# An antibody Fv against a head decoration protein

Target, a head decoration protein from Pseudomonadota: MNIQREPMHAGEFLLSEGAGTISREAINVSAGPALEPGQILGLVTSTGEFAPYNPTAEDGSENAQAILFGPLSTSDIVRRGRAVVRLAEVSEAHLTGLDLAAEKALAAHNVIVR

Starting Fv: VH: QVQLQQPGSELVRPGASVKLSCKASGYSSPHDVLHWVKQRPGQGLEWIGNIYLSSGKTNYNEKFKRKATLTVDTSSNTAYMELSSLTSEDSAVYFCTVTIGLYWGQGTSVTVSS VL: DVVMTQTPLSLPVSLGDQASISCRSSQSLLESNGKIKLHWYLQKPGQSPKLLIYKVSNRASGVPDRFSGSGSGTDFTLKISRVEAEDLGVYFCSQQLNGLRTFGGGTKLEIK

Modelled complex:
């Protein structure tokens, strides 16, 4: 028997956000493996690209700043995506990579983990 | 899983140079910073410098600026450290490490022998 | 340069003891953004160092909860609540203020 798991749908982690488009931004995401919605992201300072939040990195991605809104496929090159970056409430259960430091960093942008 | 591969040992003569390699494998951030660390037998750890894997930008401990030259070959994901004008003080194990020390190479033992 | 001073140089223990290792910096490690990049490593004989604690108090993946880190400003402490045989080795702290790194001189945790 093959058990399939439903992939995370775009914005499934999102409980509330600001009016219009204030909470979301178009972003560039570094080359890499496929990412699901709800992936916590940090900003690589030398390139301006987002990457998966990695608390032990030294490139800027050790600072949680955003949450990936829609899925991204595996790519050898930079990827275009969208992220929640401010003024939102999000479900803890649907986030990838959450820790206490990430929760505090997101709260500083008024992205509140519930 | 990141792995850092270093050759096990190098035997060199005083006054010569040696070029040590550190090949990264596994999937890691392409923007990570690779550090080189020296450890003489029975001694502590000394930071030599670092190199940004994507750009080749370097920073050096002042003590090692005239001893070490750091480079990277981004196509092979291999960092290099060249040590020049070798003396017995340079006999040590040299480690490469990324991600604030989450991943370390096994170290290269350099022996400078007359 | 920031000098990191570790005490003690050697810490003999019995298994099951609590152990405490101190690391002091010559200047405050507090960055303008409120972060402190003070890390702890364990090096077992013949092995590479392993990350235990990063940014003062965060345990690296797979590190048992008997390890804890604390401190601020210039004074930092690594505690092991109940020492096990696998914990023996040399402990190092490091800092990365202004992009330059220095290590403490090491503390050897050994059986008395």
């Amino acid at each position: 028997m093959n058990i399939q798991r439903e992939p995370m749908h775009a914005g499934e982690f999102l409980l509330s956000e600001g009016a219009g488009t204030i909470s979301r931004e178009a972003i560039n995401v570094s080359a890499g493996p496929a990412l699901e919605p709800g992936q916590i992201l940090g900003l690589v300072t030398s390139t301006g690209e987002f990457a998966p939040y990695n608390p032990t990195a030294e490139d800027g991605s050790e600072n949680a700043q955003a949450i990936l809104f829609g899925p991204l496929s595996t790519s050898d090159i930079v990827r275009r995506g969208r992220a929640v970056v401010r003024l939102a409430e999000v479900s803890e259960a649907h986030l990838t990579g959450l820790d206490l430091a990430a929760e505090k960093a997101l709260a500083a942008h008024n992205v509140i983990v519930r | 899983q990141v792995q850092l591969q270093q050759p096990g040992s190098e035997l060199v003569r005083p006054g010569a140079s040696v070029k040590l390699s550190c090949k990264a494998s596994g999937y890691s951030s392409p923007h990570d910073v690779l550090h080189w660390v020296k450890q003489r037998p029975g001694q502590g750890l000394e930071w030599i410098g670092n190199i940004y894997l994507s750009s080749g930008k370097t920073n050096y401990n002042e003590k090692f600026k005239r001893k070490a030259t750091l480079t990277v070959d981004t196509s092979s994901n291999t960092a290099y450290m060249e040590l020049s004008s070798l003396t017995s003080e340079d006999s040590a194990v040299y480690f490469c490490t990324v991600t604030i020390g989450l991943y370390w190479g096994q170290g290269t033992s350099v022996t400078v022998s007359s | 340069d920031v000098v990191m001073t570790q005490t003690p140089l050697s810490l003999p223990v019995s298994l099951g003891d609590q152990a405490s290792i101190s690391c002091r910096s010559s200047q405050s490690l507090l960055e303008s953004n409120g972060k402190i990049k003070l890390h702890w490593y364990l090096q077992k004989p013949g092995q590479s160092p392993k990350l235990l604690i990063y940014k003062v108090s965060n345990r690296a993946s797979g590190v048992p909860d008997r390890f804890s880190g604390s401190g601020s400003g210039t004074d930092f402490t690594l505690k092991i609540s109940r020492v096990e045989a696998e914990d023996l080795g040399v402990y190092f702290c490091s800092q990365q203020l202004n992009g330059l790194r220095t290590f403490g001189g090491g503390t050897k945790l050994e059986i008395k």

The site is mostly loops, centered on target residues N54 to D59 and flanked by A31 to P33, V44, T47, E62 and N63. Initially, CDR-H3 lies against target T56, while both antibody chains surround target E58.

Binder residues carry the prefix VH or VL, and unprefixed residues are the target's. Numbering runs sequentially along each chain. All structures and outcomes are computed predictions, with no binding measured. Each candidate is compared with the template, the best design so far.

## CDR-L3 and CDR-H3 at the central loop

Q: What does VL Q96L do in CDR-L3?

A: It is predicted to weaken binding greatly and is dropped. VL Q96 hydrogen-bonds to E58, which a leucine side chain cannot do. That loss may matter here, but the candidate cannot be placed reliably on the target, so its contacts are unknown.

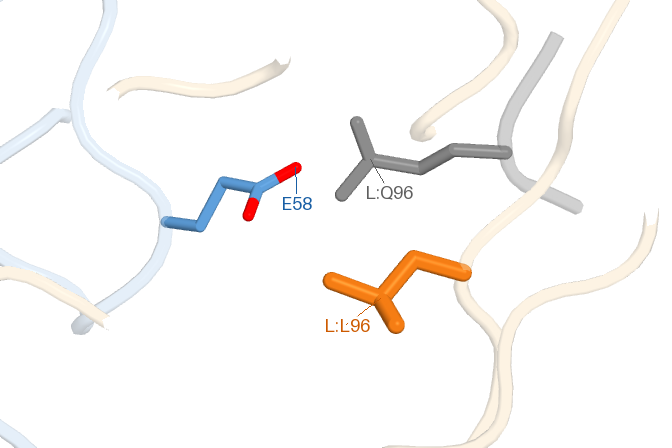
VL Q96L beside target E58, with the old side chain gray, the new one orange and the target blue. The close-ups each come from a single predicted structure, whose polar contacts are dashed; only those that persist from model to model count as bonds in the text.

Q: How does VH T99N fare in CDR-H3?

A: It ranks far higher and becomes the template. Threonine only rests against T56, whereas asparagine also hydrogen-bonds to N54 and T56. Its amide, both donor and acceptor, seems to suit these polar partners enough to outweigh a lost backbone hydrogen bond from VH I100 to E58.

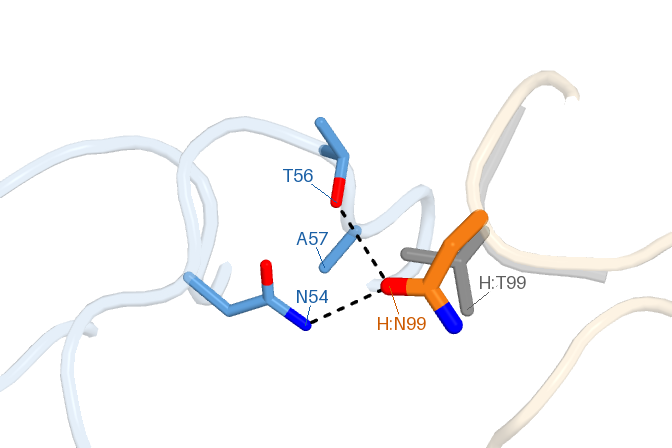
VH T99N with target N54, T56 and A57.

Q: What follows from VH I100T + VH L102Q + VL R101N?

A: The combination is predicted to boost binding, and all three changes are kept. VH T100 gives up isoleucine's packing against E58, but hydrogen-bonds to the T56 backbone through both hydroxyl and main chain, and to E58 through its main chain. VH Q102 only grazes T56, as leucine does, and VL N101 loses arginine's salt bridge to E58. The new hydrogen bonds plausibly compensate, though no change is tested alone.

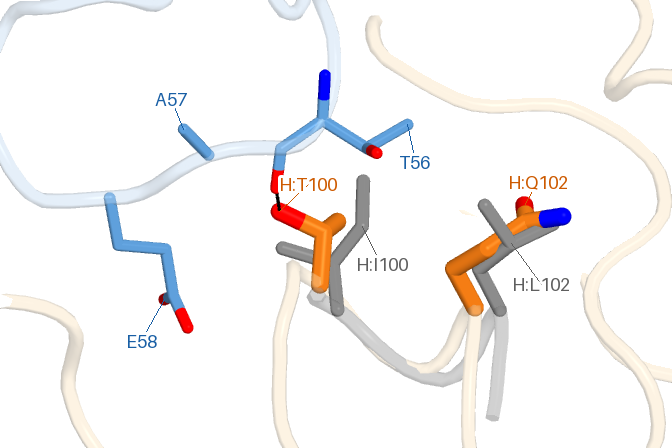
VH I100T + VH L102Q with target T56, A57 and E58.

## CDR-H1 and the surroundings of T56 and E58

Q: What is the effect of VH D32F in CDR-H1?

A: The calculation disfavors it, and the template stands. Aspartate sits close to the like charge of E58, yet hydrogen-bonds to its backbone. Phenylalanine makes no lasting contact. Losing that bond may cost more than relieving the repulsion gains, even with new contacts from VH H31 to D59 and VH Q102 to T56.

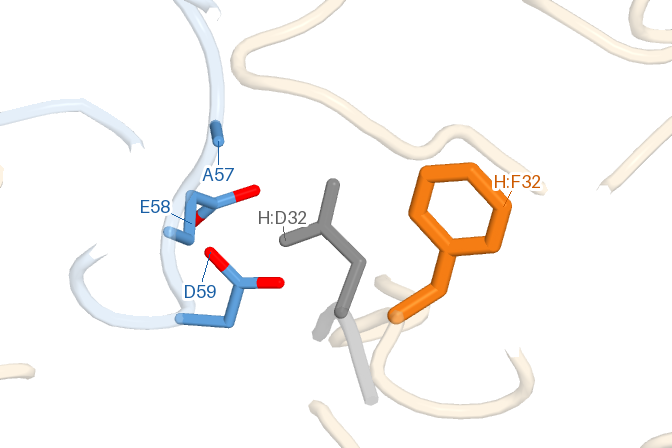
VH D32F near target A57, E58 and D59.

Q: Where does VH S29G + VH N99R + VL Y54I rank?

A: It ranks lower and is set aside. Glycine loses serine's hydrogen bond to D59, and arginine lies against T56 without asparagine's hydrogen bond. In the framework, VL I54 touches P55 but no longer T56. Neighboring contacts shift too, so a looser hold on T56 at these positions is only one possible cause.

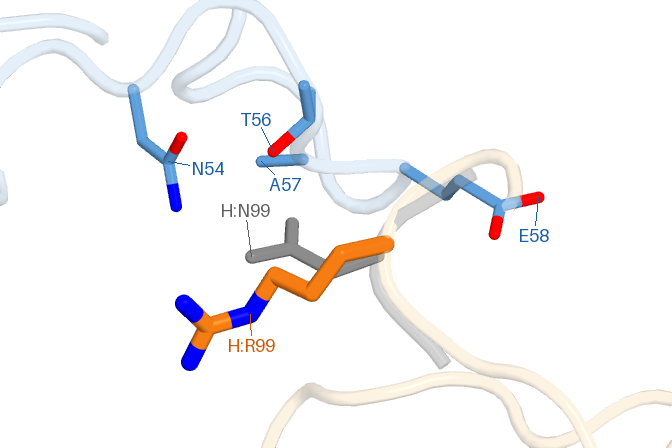
VH N99R with target N54, T56, A57 and E58.

Q: What happens with VL Q96N?

A: Predicted binding is essentially unchanged, and glutamine stays. Asparagine is one methylene shorter but still hydrogen-bonds to E58, suggesting that either amide can reach this partner.

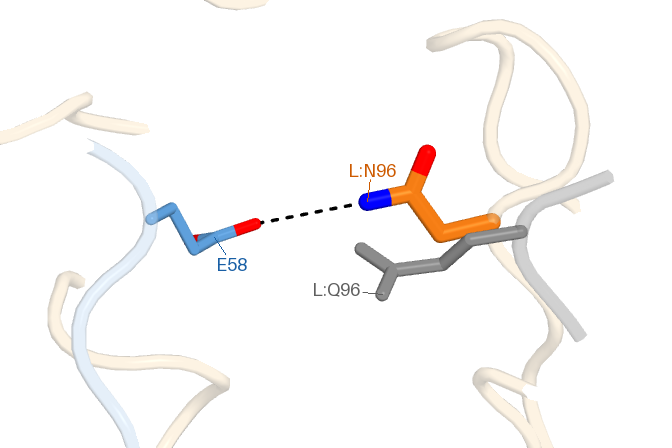
VL Q96N beside target E58.

Q: How does VH S29L + VH D32E + VH N99L + VH T100S compare?

A: It is computed to be highly unfavorable. VH L29 loses the hydrogen bond to D59. VH E32 loses the bond to the E58 backbone and brings its negative charge near both E58 and D59. VH L99 packs against T56 and A57 but hydrogen-bonds only through its backbone, while VH S100 preserves threonine's contacts. Repulsion and lost side-chain bonds probably share the blame.

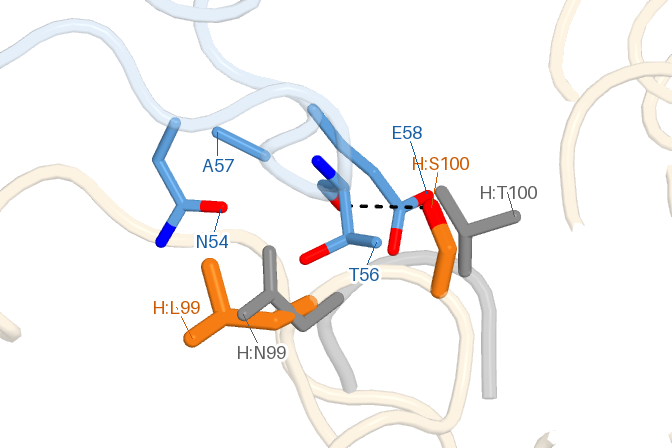
VH N99L + VH T100S with target N54, T56, A57 and E58.

Q: What about VH S29I alone?

A: It ranks about level and is not adopted. Serine's hydrogen bond to D59 disappears and isoleucine supplies no stable replacement, so that bond appears to contribute little.

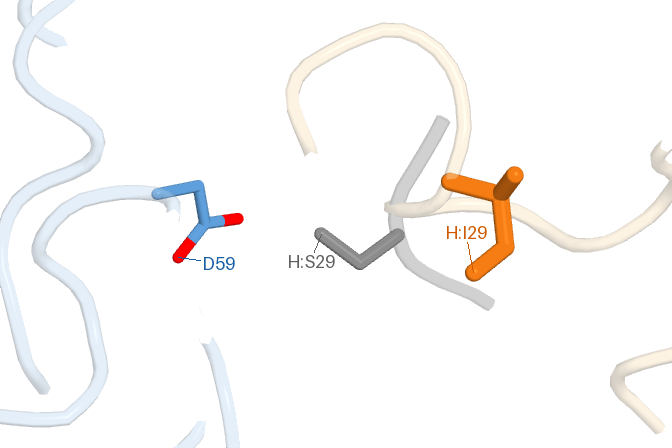
VH S29I near target D59.

Q: What comes of VH V33L + VH N99Q + VH T100R?

A: These changes are predicted to diminish binding sharply. In the template, VH V33 packs against E58, while VH N99 and VH T100 hydrogen-bond to T56. Every replacement is larger and might crowd the loop, but the modelled complex is too uncertain to show this.

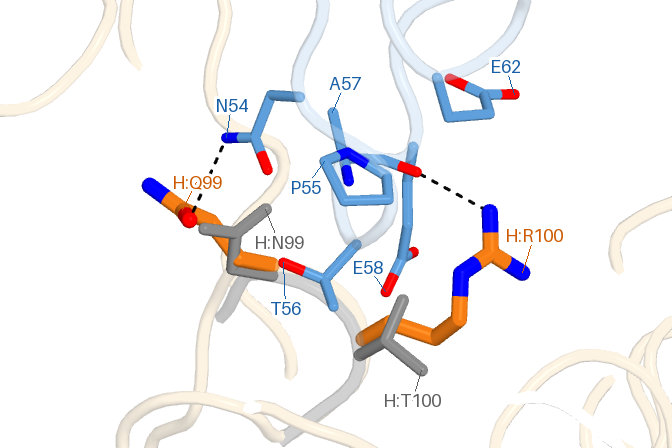
VH T100R + VH N99Q with target N54 to E58 and E62.

Q: What does VH N99T do in this template?

A: The reversion is predicted to weaken binding, so asparagine stays. Threonine retains the packing against T56 but loses the hydrogen bond. This single change supports the idea that the amide's polar contact is useful here.

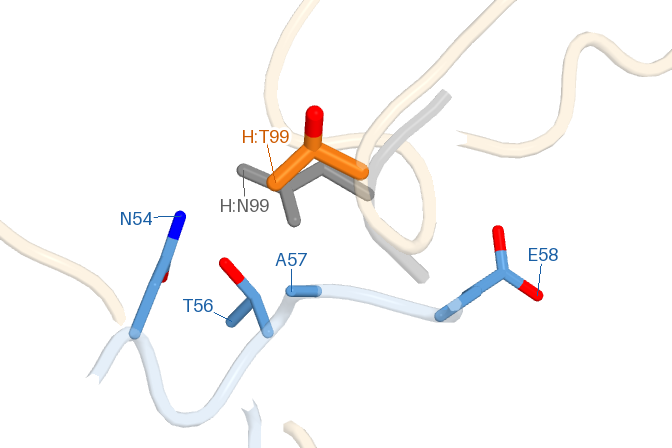
VH N99T with target N54, T56, A57 and E58.

## The VL flank and the VH loops

Q: How does VH S29G + VH D32E + VH N99D + VL K35Y fare?

A: It is strongly disfavored by the calculation. The CDR-H1 changes remove hydrogen bonds to D59 and the E58 backbone. In CDR-L1, tyrosine packs against N63 in place of lysine's hydrogen bond. VH D99 bonds to N54 and, through its backbone, T56, but adds negative charge beside an acidic loop. Together these costs may outweigh new links from VL K37 and VL K55 to E62.

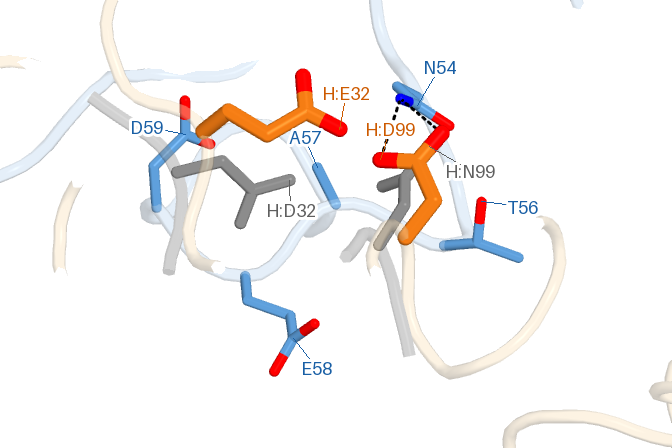
VH N99D + VH D32E with target N54 and T56 to D59.

Q: What is the result of the framework change VL Y54F?

A: The calculation has no clear preference, and tyrosine remains. Both rings lie against P55 and T56, which suggests that the contact depends on the aromatic surface and has little need of the hydroxyl.

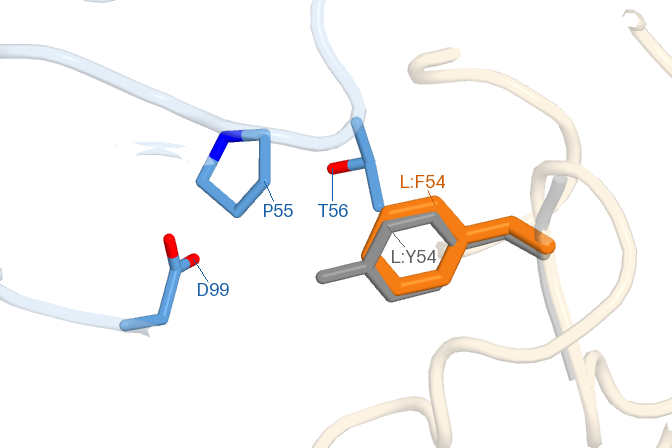
VL Y54F with target P55, T56 and D99.

Q: What happens with VH S29R + VH H31R + VH V33R + VL Y54K?

A: The candidate ranks far lower. It replaces the serine that bonds to D59, along with side chains that pack: VH H31 against V44 and T47, VH V33 against E58, and VL Y54 against P55 and T56. No dependable binding geometry emerges. Although the site is acidic, added positive charge apparently cannot substitute for fit.

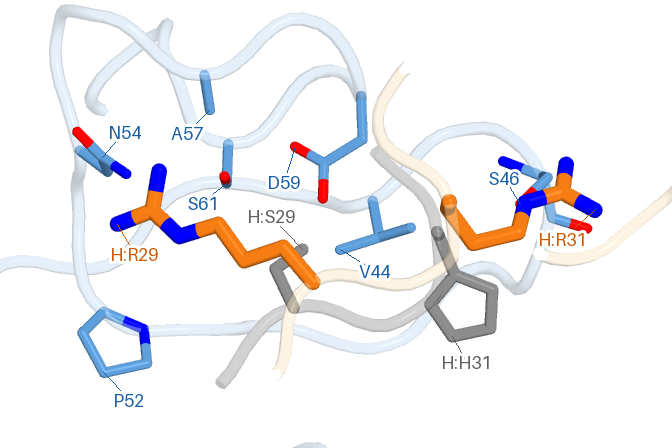
VH H31R + VH S29R, laid onto the template's pose, near target V44, S46, N54 and D59.

Q: How does VH H31R + VH V33H + VL Y54N compare?

A: It is predicted to diminish binding greatly. The same three packing positions change, and the new contacts cannot be assigned with confidence. Extra bulk beside E58 or loss of the ring against P55 could contribute, as could the arginine, but their effects cannot be separated.

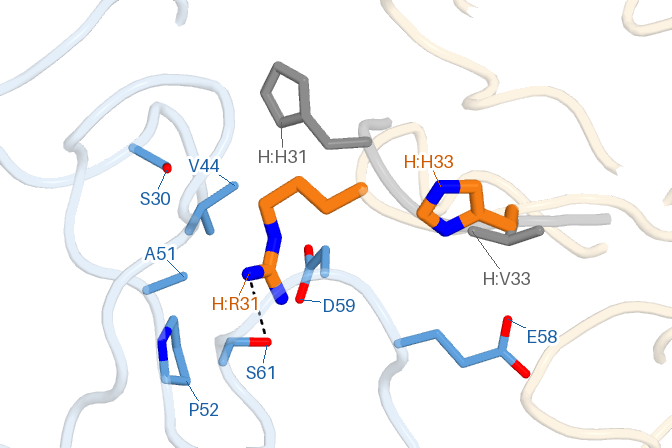
VH H31R + VH V33H near target V44, P52, E58 and D59.

## CDR-H1 and CDR-H3 across the site

Q: What follows from VH S28G + VH S29A + VH D32Y + VL Q96L?

A: This set is predicted to strengthen binding and becomes the template. VH position 28 has no stable contact before or after. VH A29 and VH Y32 lose the hydrogen bonds to D59 and the E58 backbone, though the like-charge pairing with E58 also goes. VL L96 merely brushes E58, where glutamine forms a hydrogen bond. Elsewhere, VH H31 leaves T47 and VH N99 loses its bond to T56.

The gain appears at unchanged VH Y27, which now lies across A31, G32 and P33. The CDR-H1 changes may let the loop present this ring, but none can be credited alone. Context evidently matters, since VL Q96L by itself is strongly disfavored in the starting design.

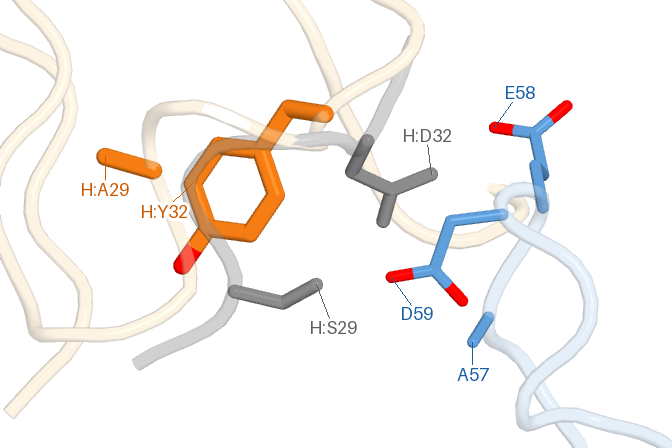
VH D32Y + VH S29A near target A57, E58 and D59.

Q: Where does VH N99S + VH Q102D + VL K35E rank?

A: It ranks lower and is not kept. Serine trades asparagine's contacts with A57 and E58 for hydrogen bonds to T56. Aspartate loses the bond that VH Q102 now makes to T56, and glutamate loses lysine's bond to N63. Both also add negative charge near an acidic surface, a plausible further cost.

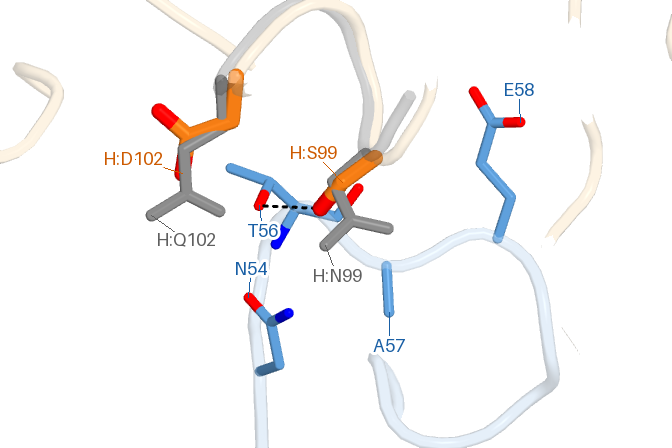
VH N99S + VH Q102D with target N54, T56, A57 and E58.

Q: What is the effect of VH Y27L?

A: It is computed to be very unfavorable, so tyrosine stays. Leucine fails to maintain the packing against A31, G32 and P33, and new hydrogen bonds from VH N99 to N54, T56 and the A57 backbone do not compensate. A broad ring probably covers these small residues and proline better than a shorter, branched side chain.

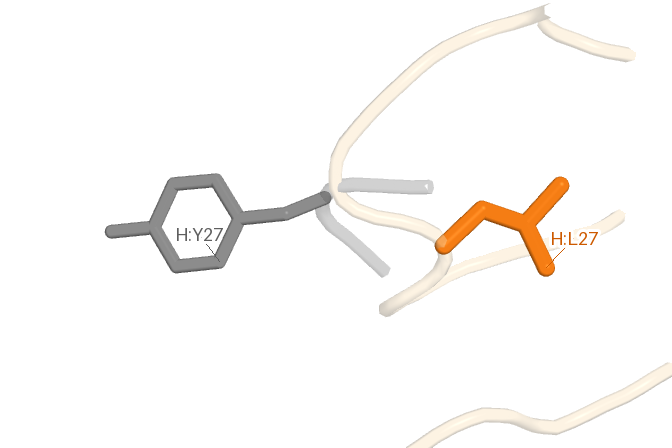
VH Y27L, with the template laid onto the new pose and no target residue close enough to draw.

Q: What comes of VH N99E + VH T100I + VH Q102L?

A: The calculation disfavors it. VH E99 exchanges contacts with A57 and E58 for hydrogen bonds to N54 and T56. VH I100 packs against T56 and E58, and VH L102 against T56, but both positions lose their hydrogen bonds. Nonpolar contact seems a poor substitute here, although the added charge may also count.

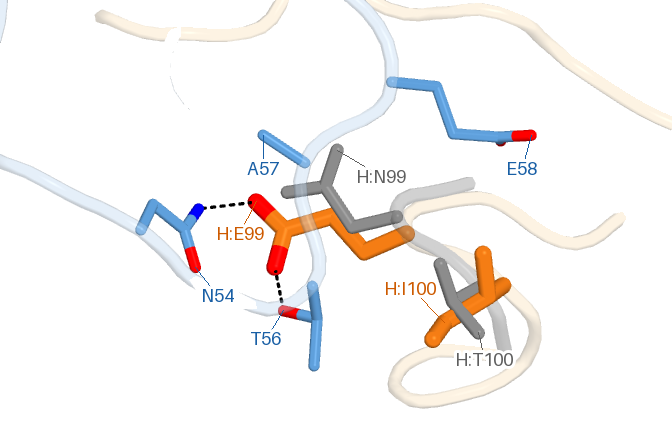
VH N99E + VH T100I with target N54, T56, A57 and E58.

## The whole interface

The best design ranks far higher than the start, and its interface is predicted with confidence. It carries VH S28G + VH S29A + VH D32Y + VH T99N + VH I100T + VH L102Q + VL Q96L + VL R101N.

Final Fv: VH: QVQLQQPGSELVRPGASVKLSCKASGYGAPHYVLHWVKQRPGQGLEWIGNIYLSSGKTNYNEKFKRKATLTVDTSSNTAYMELSSLTSEDSAVYFCTVNTGQYWGQGTSVTVSS VL: DVVMTQTPLSLPVSLGDQASISCRSSQSLLESNGKIKLHWYLQKPGQSPKLLIYKVSNRASGVPDRFSGSGSGTDFTLKISRVEAEDLGVYFCSQLLNGLNTFGGGTKLEIK

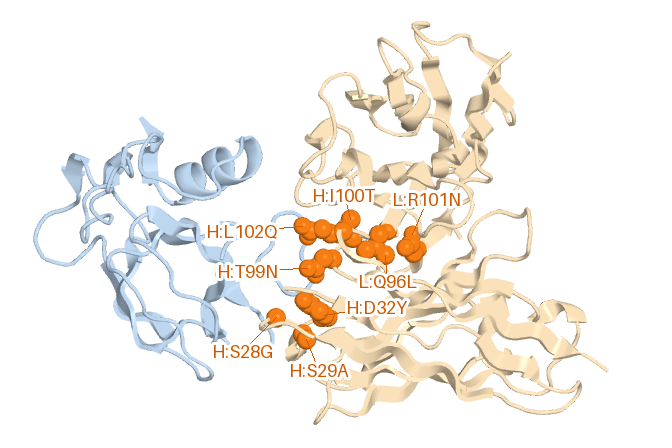
The final complex, with the target pale blue, the binder pale orange and side chains that differ from the start as orange spheres.

The predictions favor neutral, polar CDR-H3 side chains against target T56 to E58. The evidence is clearest for asparagine at VH 99, although its partners shift with context. Threonine at VH 100 and glutamine at VH 102 add hydrogen bonds to T56.

Around this center, the calculations favor aromatic rings against the target's prolines: tyrosine at VH 27 over A31 to P33, and tyrosine or phenylalanine at VL 54 over P55 and T56. Compact VH V33 and hydrogen-bonding VH H35 hold E58, VH H31 packs against V44 and D59, and VL K35 and VL K55 donate hydrogen bonds to N63 and the P55 backbone. VH 29 is tolerant, while the need for an amide at VL 96 depends on context.

The features to avoid are inferred from combined changes: added acidic residues facing this acidic loop, bulkier side chains at VH 33, and long basic side chains in place of residues that already fit.